# Side-chain substitutions in a minibinder against an ArsR-type protein

The target was an HTH arsR-type domain-containing protein from Planctomycetota.

Target sequence: MSDKKKSLLFQKQAEVAKAIAHPLRIAIIDFLKNGEQCVCDIAGYVGSERSNVSRHLSVMVNAGVLEYRKEGLKVMYKLKCVCILDFFSCVTDVLRQQATENKRLLKAI

Starting binder sequence: SSIIERMVSAVINYDESSPRKFRALFEELAKSAKDLEDLFVAAFVVYAQLMRSVEGLENEEERRREMRERFKAFLRVFFDFVEELIASQ

All structures and binding effects described here were computed, and none was measured.

## 1. Binder positions 40 and 75

The first mutant had tryptophan in place of Phe40 and tyrosine in place of Leu75. Phe40 had rested against target Ile20, Ala21, Phe87 and Phe88, and Leu75 against target Cys90, Val91 and Val94.

Computed binding went down sharply from the starting design. Trp40 added target Ala17, but Tyr75 lost target Cys90, and binder Phe79 slipped off target Val91 and Val94. Either larger ring may have crowded the interface.

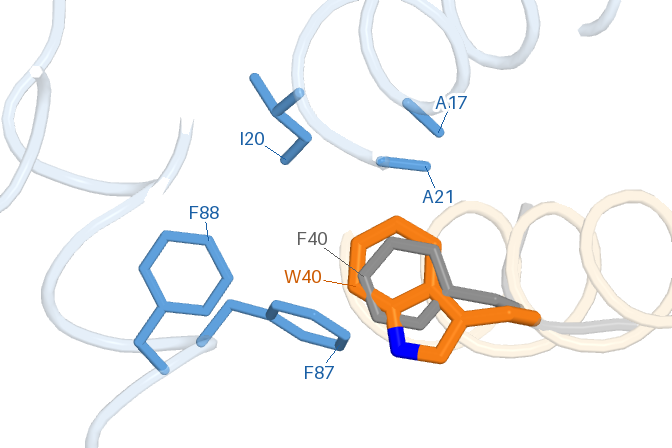
Tryptophan (orange) in place of binder Phe40 (gray), with target Ala17, Ile20, Ala21, Phe87 and Phe88 (blue). Only one of the repeated predictions is pictured each time, with dashes for its possible hydrogen bonds; only those that persist from model to model count as bonds in the text.

## 2. Binder positions 44 and 72

Leucine went in place of Phe44, which had touched target Val16, Ala17, Ile20, Ile84 and Phe87. Methionine went in place of Lys72, which had lain along target Cys90 and Val94 and formed a salt bridge with target Asp93.

The mutant scored far below the starting design. Leu44 no longer reached target Val16 or Ile20, while Met72 kept the packing without the salt bridge. An underfilled hydrophobic patch and the missing charge were both plausible causes.

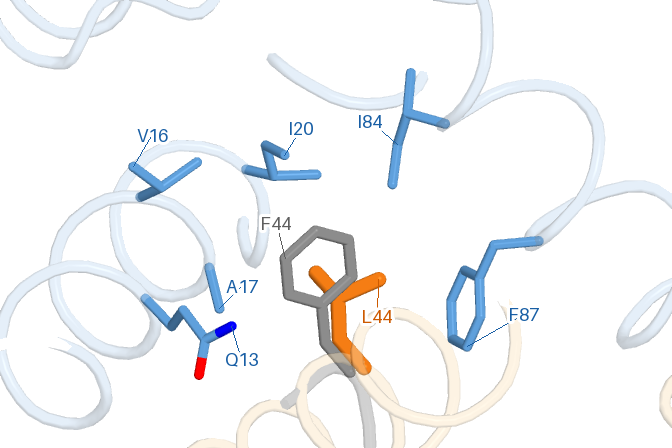
Leucine in place of binder Phe44, with target Val16, Ala17, Ile20, Ile84 and Phe87.

## 3. Binder positions 44 and 72

The same hydrophobic contacts and salt bridge were involved with methionine in place of Phe44 and histidine in place of Lys72.

Predicted binding was greatly reduced. Met44 reached target Ile20 but missed Val16, and His72 made no salt bridge. A flexible chain probably replaced the broad ring poorly, and histidine, mostly uncharged, offered little to an aspartate.

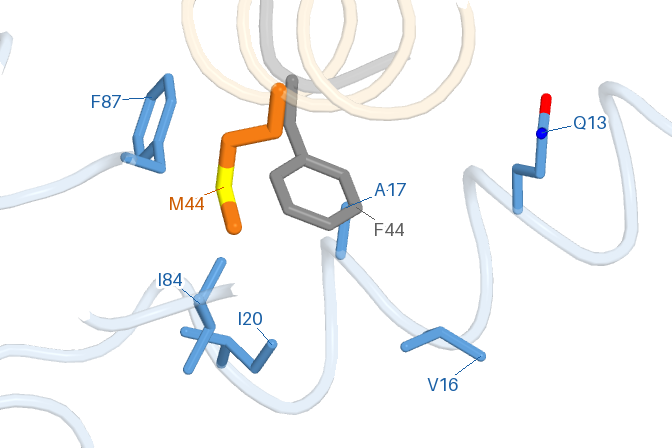
Methionine in place of binder Phe44, with target Val16, Ile20, Ile84 and Phe87.

## 4. Binder positions 45 and 75

This mutant carried tyrosine in place of Val45 and isoleucine in place of Leu75. The valine had contacted target Phe10, Gln13 and Ala14, and the leucine target Cys90, Val91 and Val94.

It was far inferior by the score. The complex could not be modelled reliably, so contacts offered no explanation, although tyrosine may have been too bulky for the valine's space.

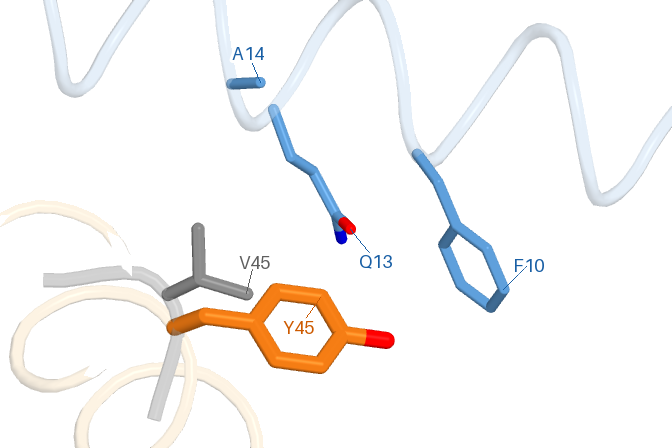
Tyrosine in place of binder Val45, with target Phe10, Gln13 and Ala14.

## 5. Binder positions 45 and 48

Leucine in place of Val45 came with glutamine in place of Ala48. Both original residues had touched target Gln13, and the valine also target Phe10 and Ala14.

Computed binding went down. Both new side chains touched only target Gln13, which lost its hydrogen bond to binder Gln49. Leucine, branching farther from the backbone than valine, perhaps fitted this surface less closely.

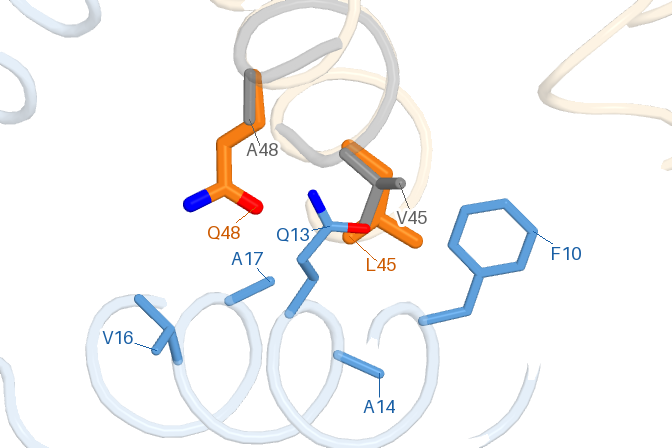
Leucine and glutamine in place of binder Val45 and Ala48, with target Phe10, Gln13 and Ala14.

## 6. Binder positions 41 and 80

The substitutions were tryptophan in place of Val41, which had nestled against target Ala14, Ala17 and Lys18, and threonine in place of Asp80, which had only grazed target Gln98.

This mutant scored far below the starting design. The binder shifted, with Trp41 now against target Arg25 and Val65 and Thr80 making no lasting contact. The close approach to the target's alanines probably left no room for an indole ring.

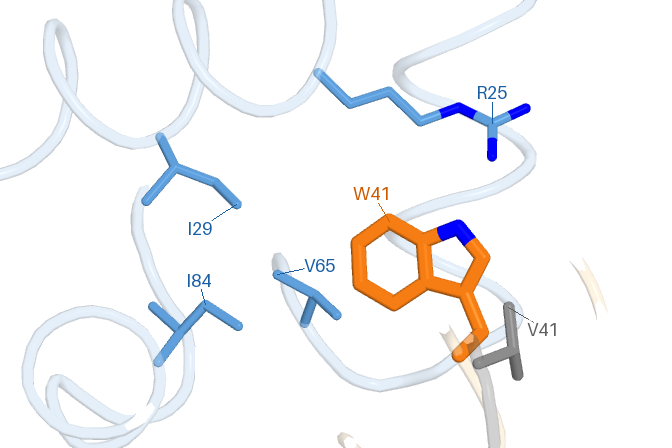
Tryptophan in place of binder Val41, with the earlier binder overlaid on the mutant's pose near target Arg25, Ile29, Val65 and Ile84.

## 7. Binder positions 45 and 48

Here tryptophan stood in place of Val45, the neighbor of target Phe10, Gln13 and Ala14, and leucine in place of Ala48, which had also met target Gln13.

Predicted binding was reduced. Trp45 and binder Val41 both lost target Ala14, binder Ile4 and Glu5 left target Phe10, and Leu48 found no stable partner. The added bulk may have held the helices apart.

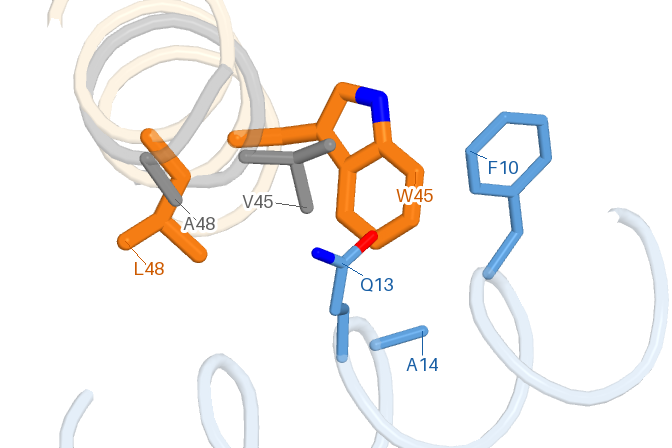
Tryptophan and leucine in place of binder Val45 and Ala48, with target Phe10, Gln13 and Ala14.

## 8. Binder positions 48 and 76

Tyrosine in place of Ala48 was paired with isoleucine in place of Arg76. The alanine had touched target Gln13, while the arginine had leaned on target Val94 and hydrogen-bonded to target Gln97.

The pair was inferior by the score. Tyr48 added target Cys83, but binder Ile4 lost target Phe10, and Ile76 retained only target Val94. The extra packing apparently did not offset these losses.

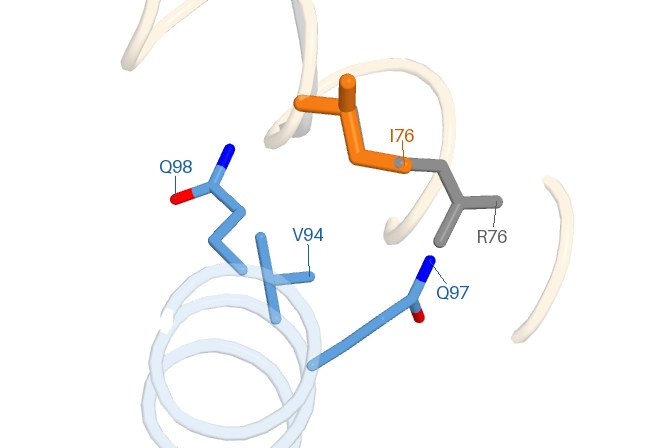
Isoleucine in place of binder Arg76, with target Val94, Gln97 and Gln98.

## 9. Binder positions 4 and 72

This mutant had asparagine in place of Ile4, which had touched target Phe10, and arginine in place of Lys72, the partner of target Cys90, Asp93 and Val94.

Computed binding went down steeply. Asn4 made no persistent contact, and Arg72 kept the salt bridge but lost target Val94. Hydrogen bonds from binder Tyr47 to target Asp86 and binder Arg68 to target Ser89 also vanished. Lost nonpolar packing at either site may have mattered, even with the charge preserved.

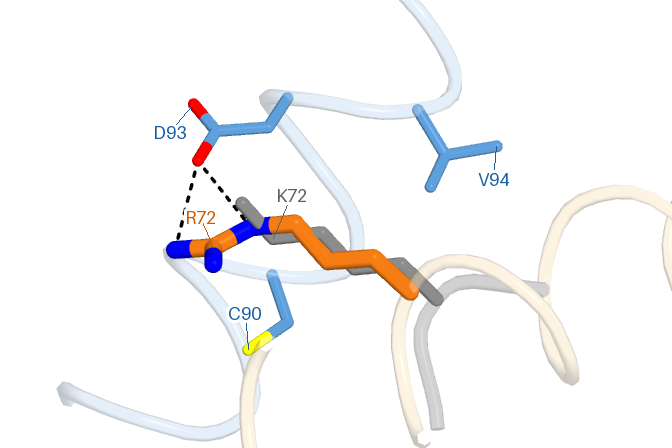
Arginine in place of binder Lys72, with target Cys90, Asp93 and Val94.

## 10. Binder positions 44 and 68

Isoleucine went in place of Phe44, which had covered the patch around target Ile20 and Phe87, and tyrosine in place of Arg68. On the target, that arginine had touched Cys90, paired with Asp86 and hydrogen-bonded to Ser89.

The mutant scored far below the starting design, and no dependable binding arrangement emerged. Removing both a broad ring and a salt bridge was a likely cause, though no contacts could confirm it.

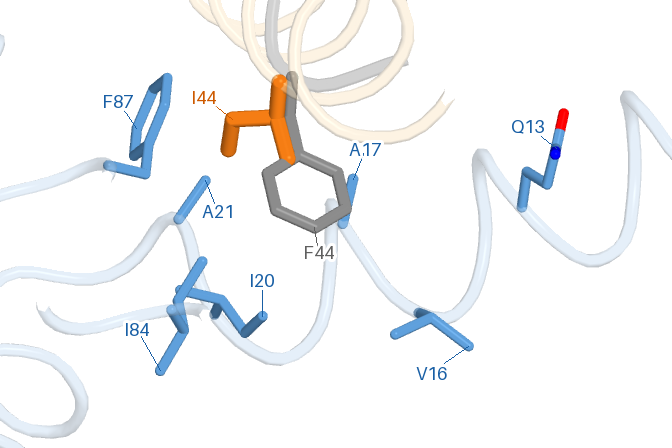
Isoleucine in place of binder Phe44, with target Val16, Ile20, Ile84 and Phe87.

## 11. Binder positions 49 and 52

The substitutions were glutamate in place of Gln49 and methionine in place of Arg52. The glutamine had touched target Phe10 and hydrogen-bonded to target Gln13, and the arginine had lain against target Leu9.

Predicted binding was improved, and both substitutions were carried forward in the best design so far. The contacts stayed the same and so did not explain the gain. Possibly methionine suited the nonpolar leucine better, or a more negative binder suited the target's lysine-rich N-terminus.

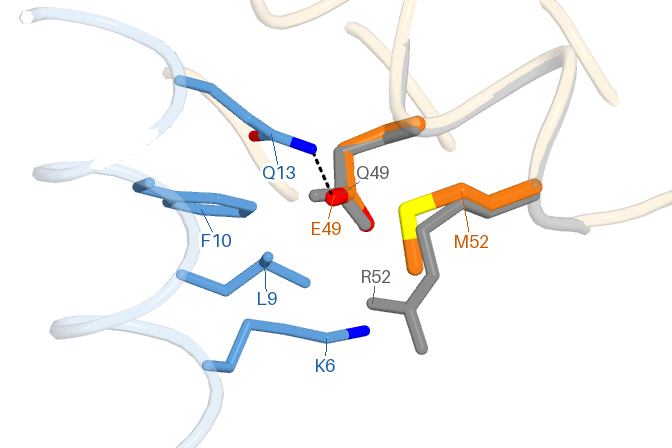
Glutamate and methionine in place of binder Gln49 and Arg52, with target Lys6, Leu9, Phe10 and Gln13.

## 12. Binder positions 76 and 79

Isoleucine in place of Arg76 came with leucine in place of Phe79. The arginine had engaged target Val94 and Gln97, and the phenylalanine target Val91, Val94 and Leu95.

This mutant scored below the best design so far. Ile76 could not hydrogen-bond to target Gln97, and Leu79 fell short of target Val91. Either loss could have been responsible.

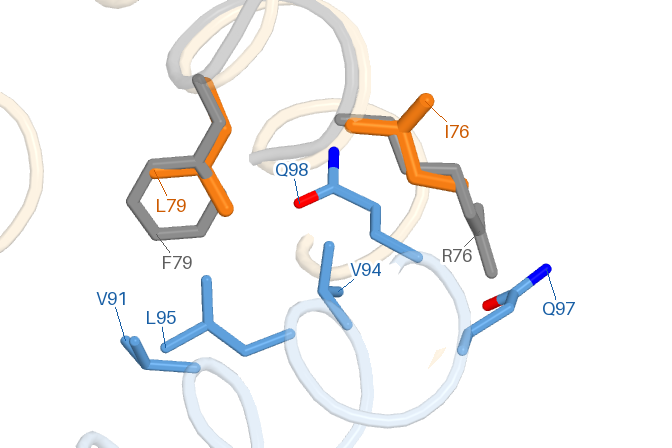
Isoleucine and leucine in place of binder Arg76 and Phe79, with target Val91, Val94, Leu95 and Gln97.

## 13. Binder positions 37 and 71

Aspartate stood in place of Glu37, which had just brushed target Lys18 and Ala21, and valine in place of Phe71, which had pressed against target Phe87 and Cys90.

Computed binding went down. Neither shorter side chain held a contact, and binder Leu75 lost target Val94, as binder Arg76 lost its hydrogen bond. The missing ring seemed the likelier cause, but it was not tested alone.

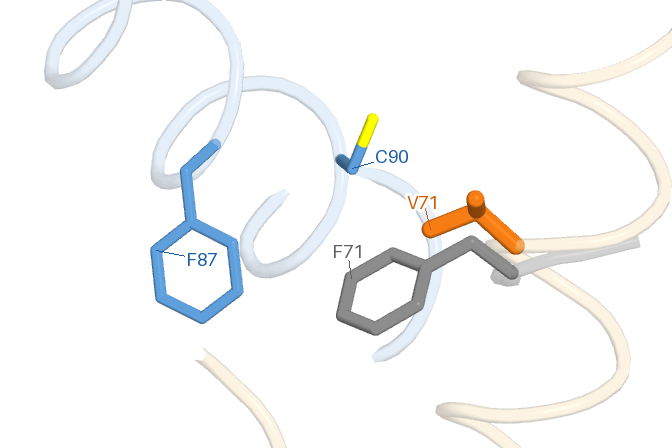
Valine in place of binder Phe71, with target Phe87 and Cys90.

## 14. Binder positions 47 and 72

This mutant combined methionine in place of Tyr47 with leucine in place of Lys72, the salt-bridge partner of target Asp93. On the target, the tyrosine had touched Asp86 and Phe87 and hydrogen-bonded to Asp86 and the Cys83 backbone.

Predicted binding was greatly reduced, and the binder's placement was too uncertain to give contacts. Both target aspartates had presumably lost polar partners.

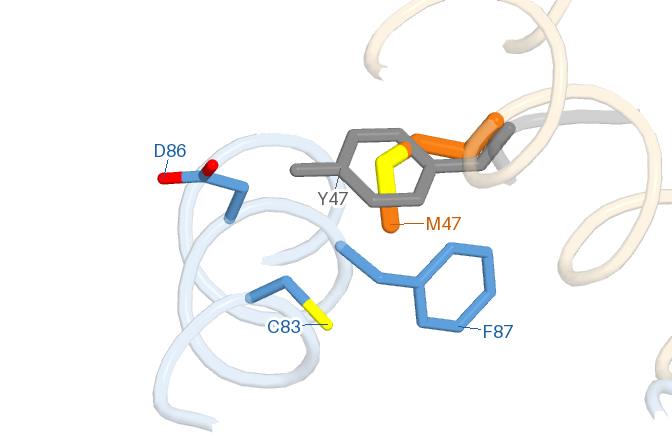
Methionine in place of binder Tyr47, with target Cys83, Asp86 and Phe87.

## 15. Binder positions 5 and 79

Aspartate went in place of Glu5, which had touched target Lys6 and Phe10 near the like-charged target Asp3. Leucine went in place of Phe79, which had covered target Val91, Val94 and Leu95.

By the score, the mutant was inferior to the best design so far. Asp5 gained a salt bridge to target Lys6, but Leu79 again missed target Val91. The recurrence suggested that the ring's reach mattered.

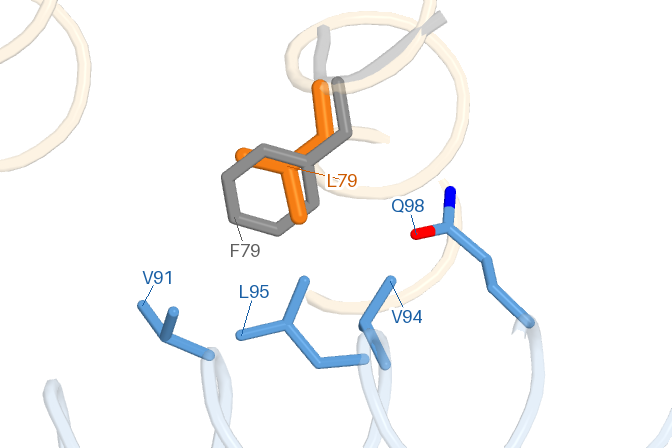
Leucine in place of binder Phe79, with target Val91, Val94, Leu95 and Gln98.

## 16. Binder positions 44 and 47

Leucine in place of Phe44 accompanied phenylalanine in place of Tyr47. The old residues had respectively filled the patch around target Val16 and Ile20 and hydrogen-bonded to target Cys83 and Asp86.

Computed binding went down sharply. Leu44 again lost target Val16 and Ile20, while Phe47 kept its packing but lacked the hydroxyl for hydrogen bonding. Both losses probably contributed.

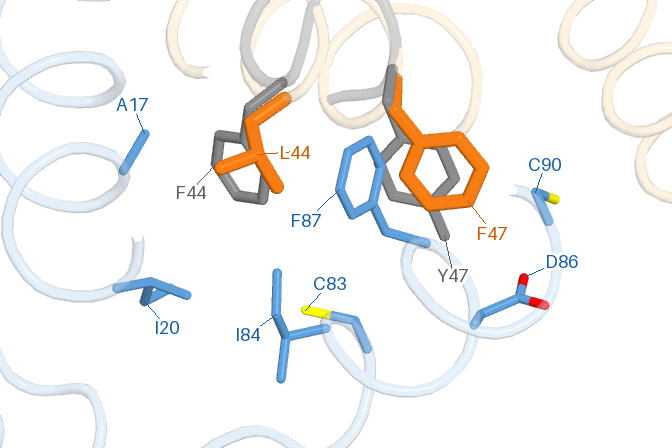
Leucine and phenylalanine in place of binder Phe44 and Tyr47, with target Ile20, Cys83, Asp86 and Phe87.

## 17. Binder positions 41 and 76

This mutant had phenylalanine in place of Val41, beside target Ala14, Ala17 and Lys18, and asparagine in place of Arg76, beside target Val94 and Gln97.

It scored far below the best design so far. Phe41 lost target Lys18, and Asn76 traded the arginine's contacts for hydrogen bonding to target Gln98. As with tryptophan, a ring may have been too large for position 41.

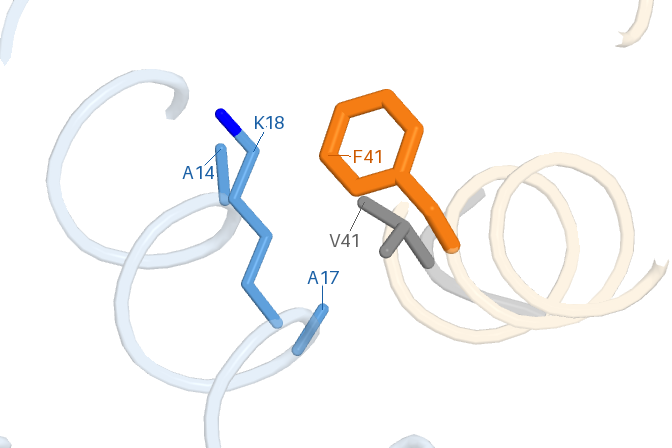
Phenylalanine in place of binder Val41, with target Ala14, Ala17 and Lys18.

## 18. Binder positions 45 and 47

Isoleucine went in place of Val45, which in the best design so far touched target Phe10 and Gln13. Histidine went in place of Tyr47, the partner of target Cys83, Asp86 and Phe87.

Computed binding went up, and both substitutions were kept. Ile45 added target Ala14, and His47 kept the hydrogen bond to target Asp86 while losing that to Cys83. Binder Glu49 gained a salt bridge with target Lys6, though some packing elsewhere lapsed. Isoleucine plausibly extended the reach while preserving valine's branching, but neither substitution was isolated.

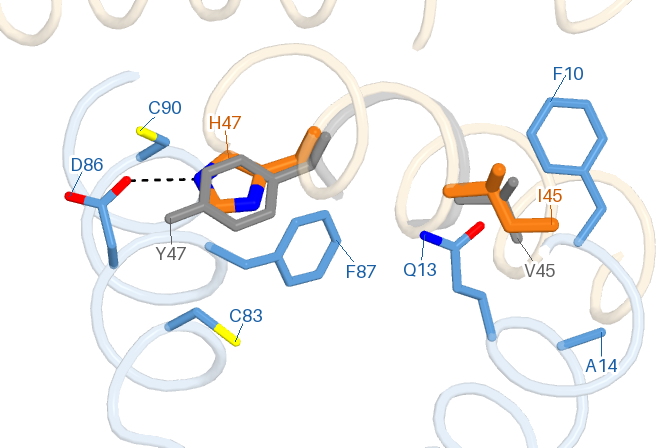
Isoleucine and histidine in place of binder Val45 and Tyr47, with target Phe10, Ala14, Asp86 and Phe87.

## 19. Binder positions 40 and 43

Lysine in place of Phe40 came with glutamate in place of Ala43. The phenylalanine had contacted target Ala17, Ile20, Ala21 and Phe87, and the alanine had only skimmed target Phe87.

The mutant was far inferior by the score to the best design so far. No trustworthy complex was available to explain why, but burying charges against this hydrophobic surface was probably costly.

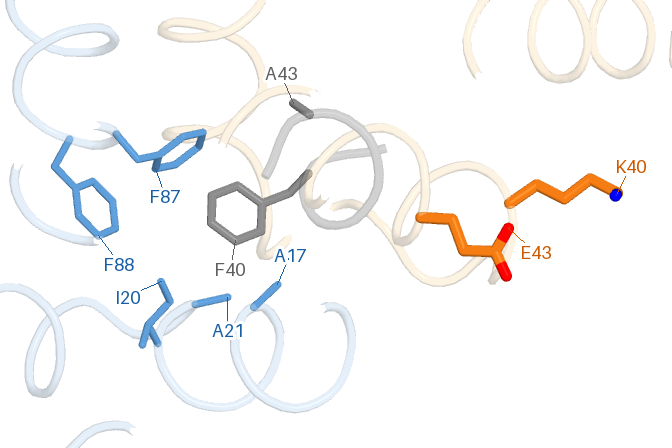
Lysine and glutamate in place of binder Phe40 and Ala43, overlaid on the earlier design's pose near target Ile20, Ala21 and Phe87.

## What the predictions favored

The best design overall was mutant 18, which carried Ile45, His47, Glu49 and Met52 and scored far above the starting design.

Final binder sequence: SSIIERMVSAVINYDESSPRKFRALFEELAKSAKDLEDLFVAAFIVHAELMMSVEGLENEEERRREMRERFKAFLRVFFDFVEELIASQ

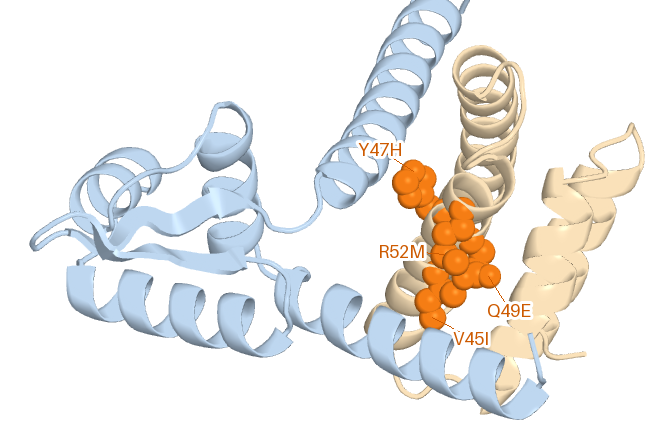
The final complex, with the target pale blue, the binder pale orange and side chains differing from the start as orange spheres.

Because substitutions came in pairs, each position's preference remained an inference. The predictions favored an aromatic core, with binder Phe40, Phe44 and Phe71 around target Phe87, extended by binder Leu75 and Phe79 near target Val94. Facing target Ala14, they favored compact, beta-branched side chains: valine at binder position 41 and isoleucine at 45.

Around this core, they favored polar partners: a hydrogen-bonding ring at binder position 47 for target Asp86, binder Arg68 and Lys72 for target Asp86 and Asp93, and binder Arg76 for target Gln97. Near target Lys6 and Gln13, they favored binder Glu49 together with Met52, although the methionine made no steady contact in the final model.

The changes to avoid, by these predictions, were large rings at binder positions 41 and 45, added bulk at 48, smaller replacements for the core phenylalanines, charges against the hydrophobic patch, and loss of the partners for the target's aspartates.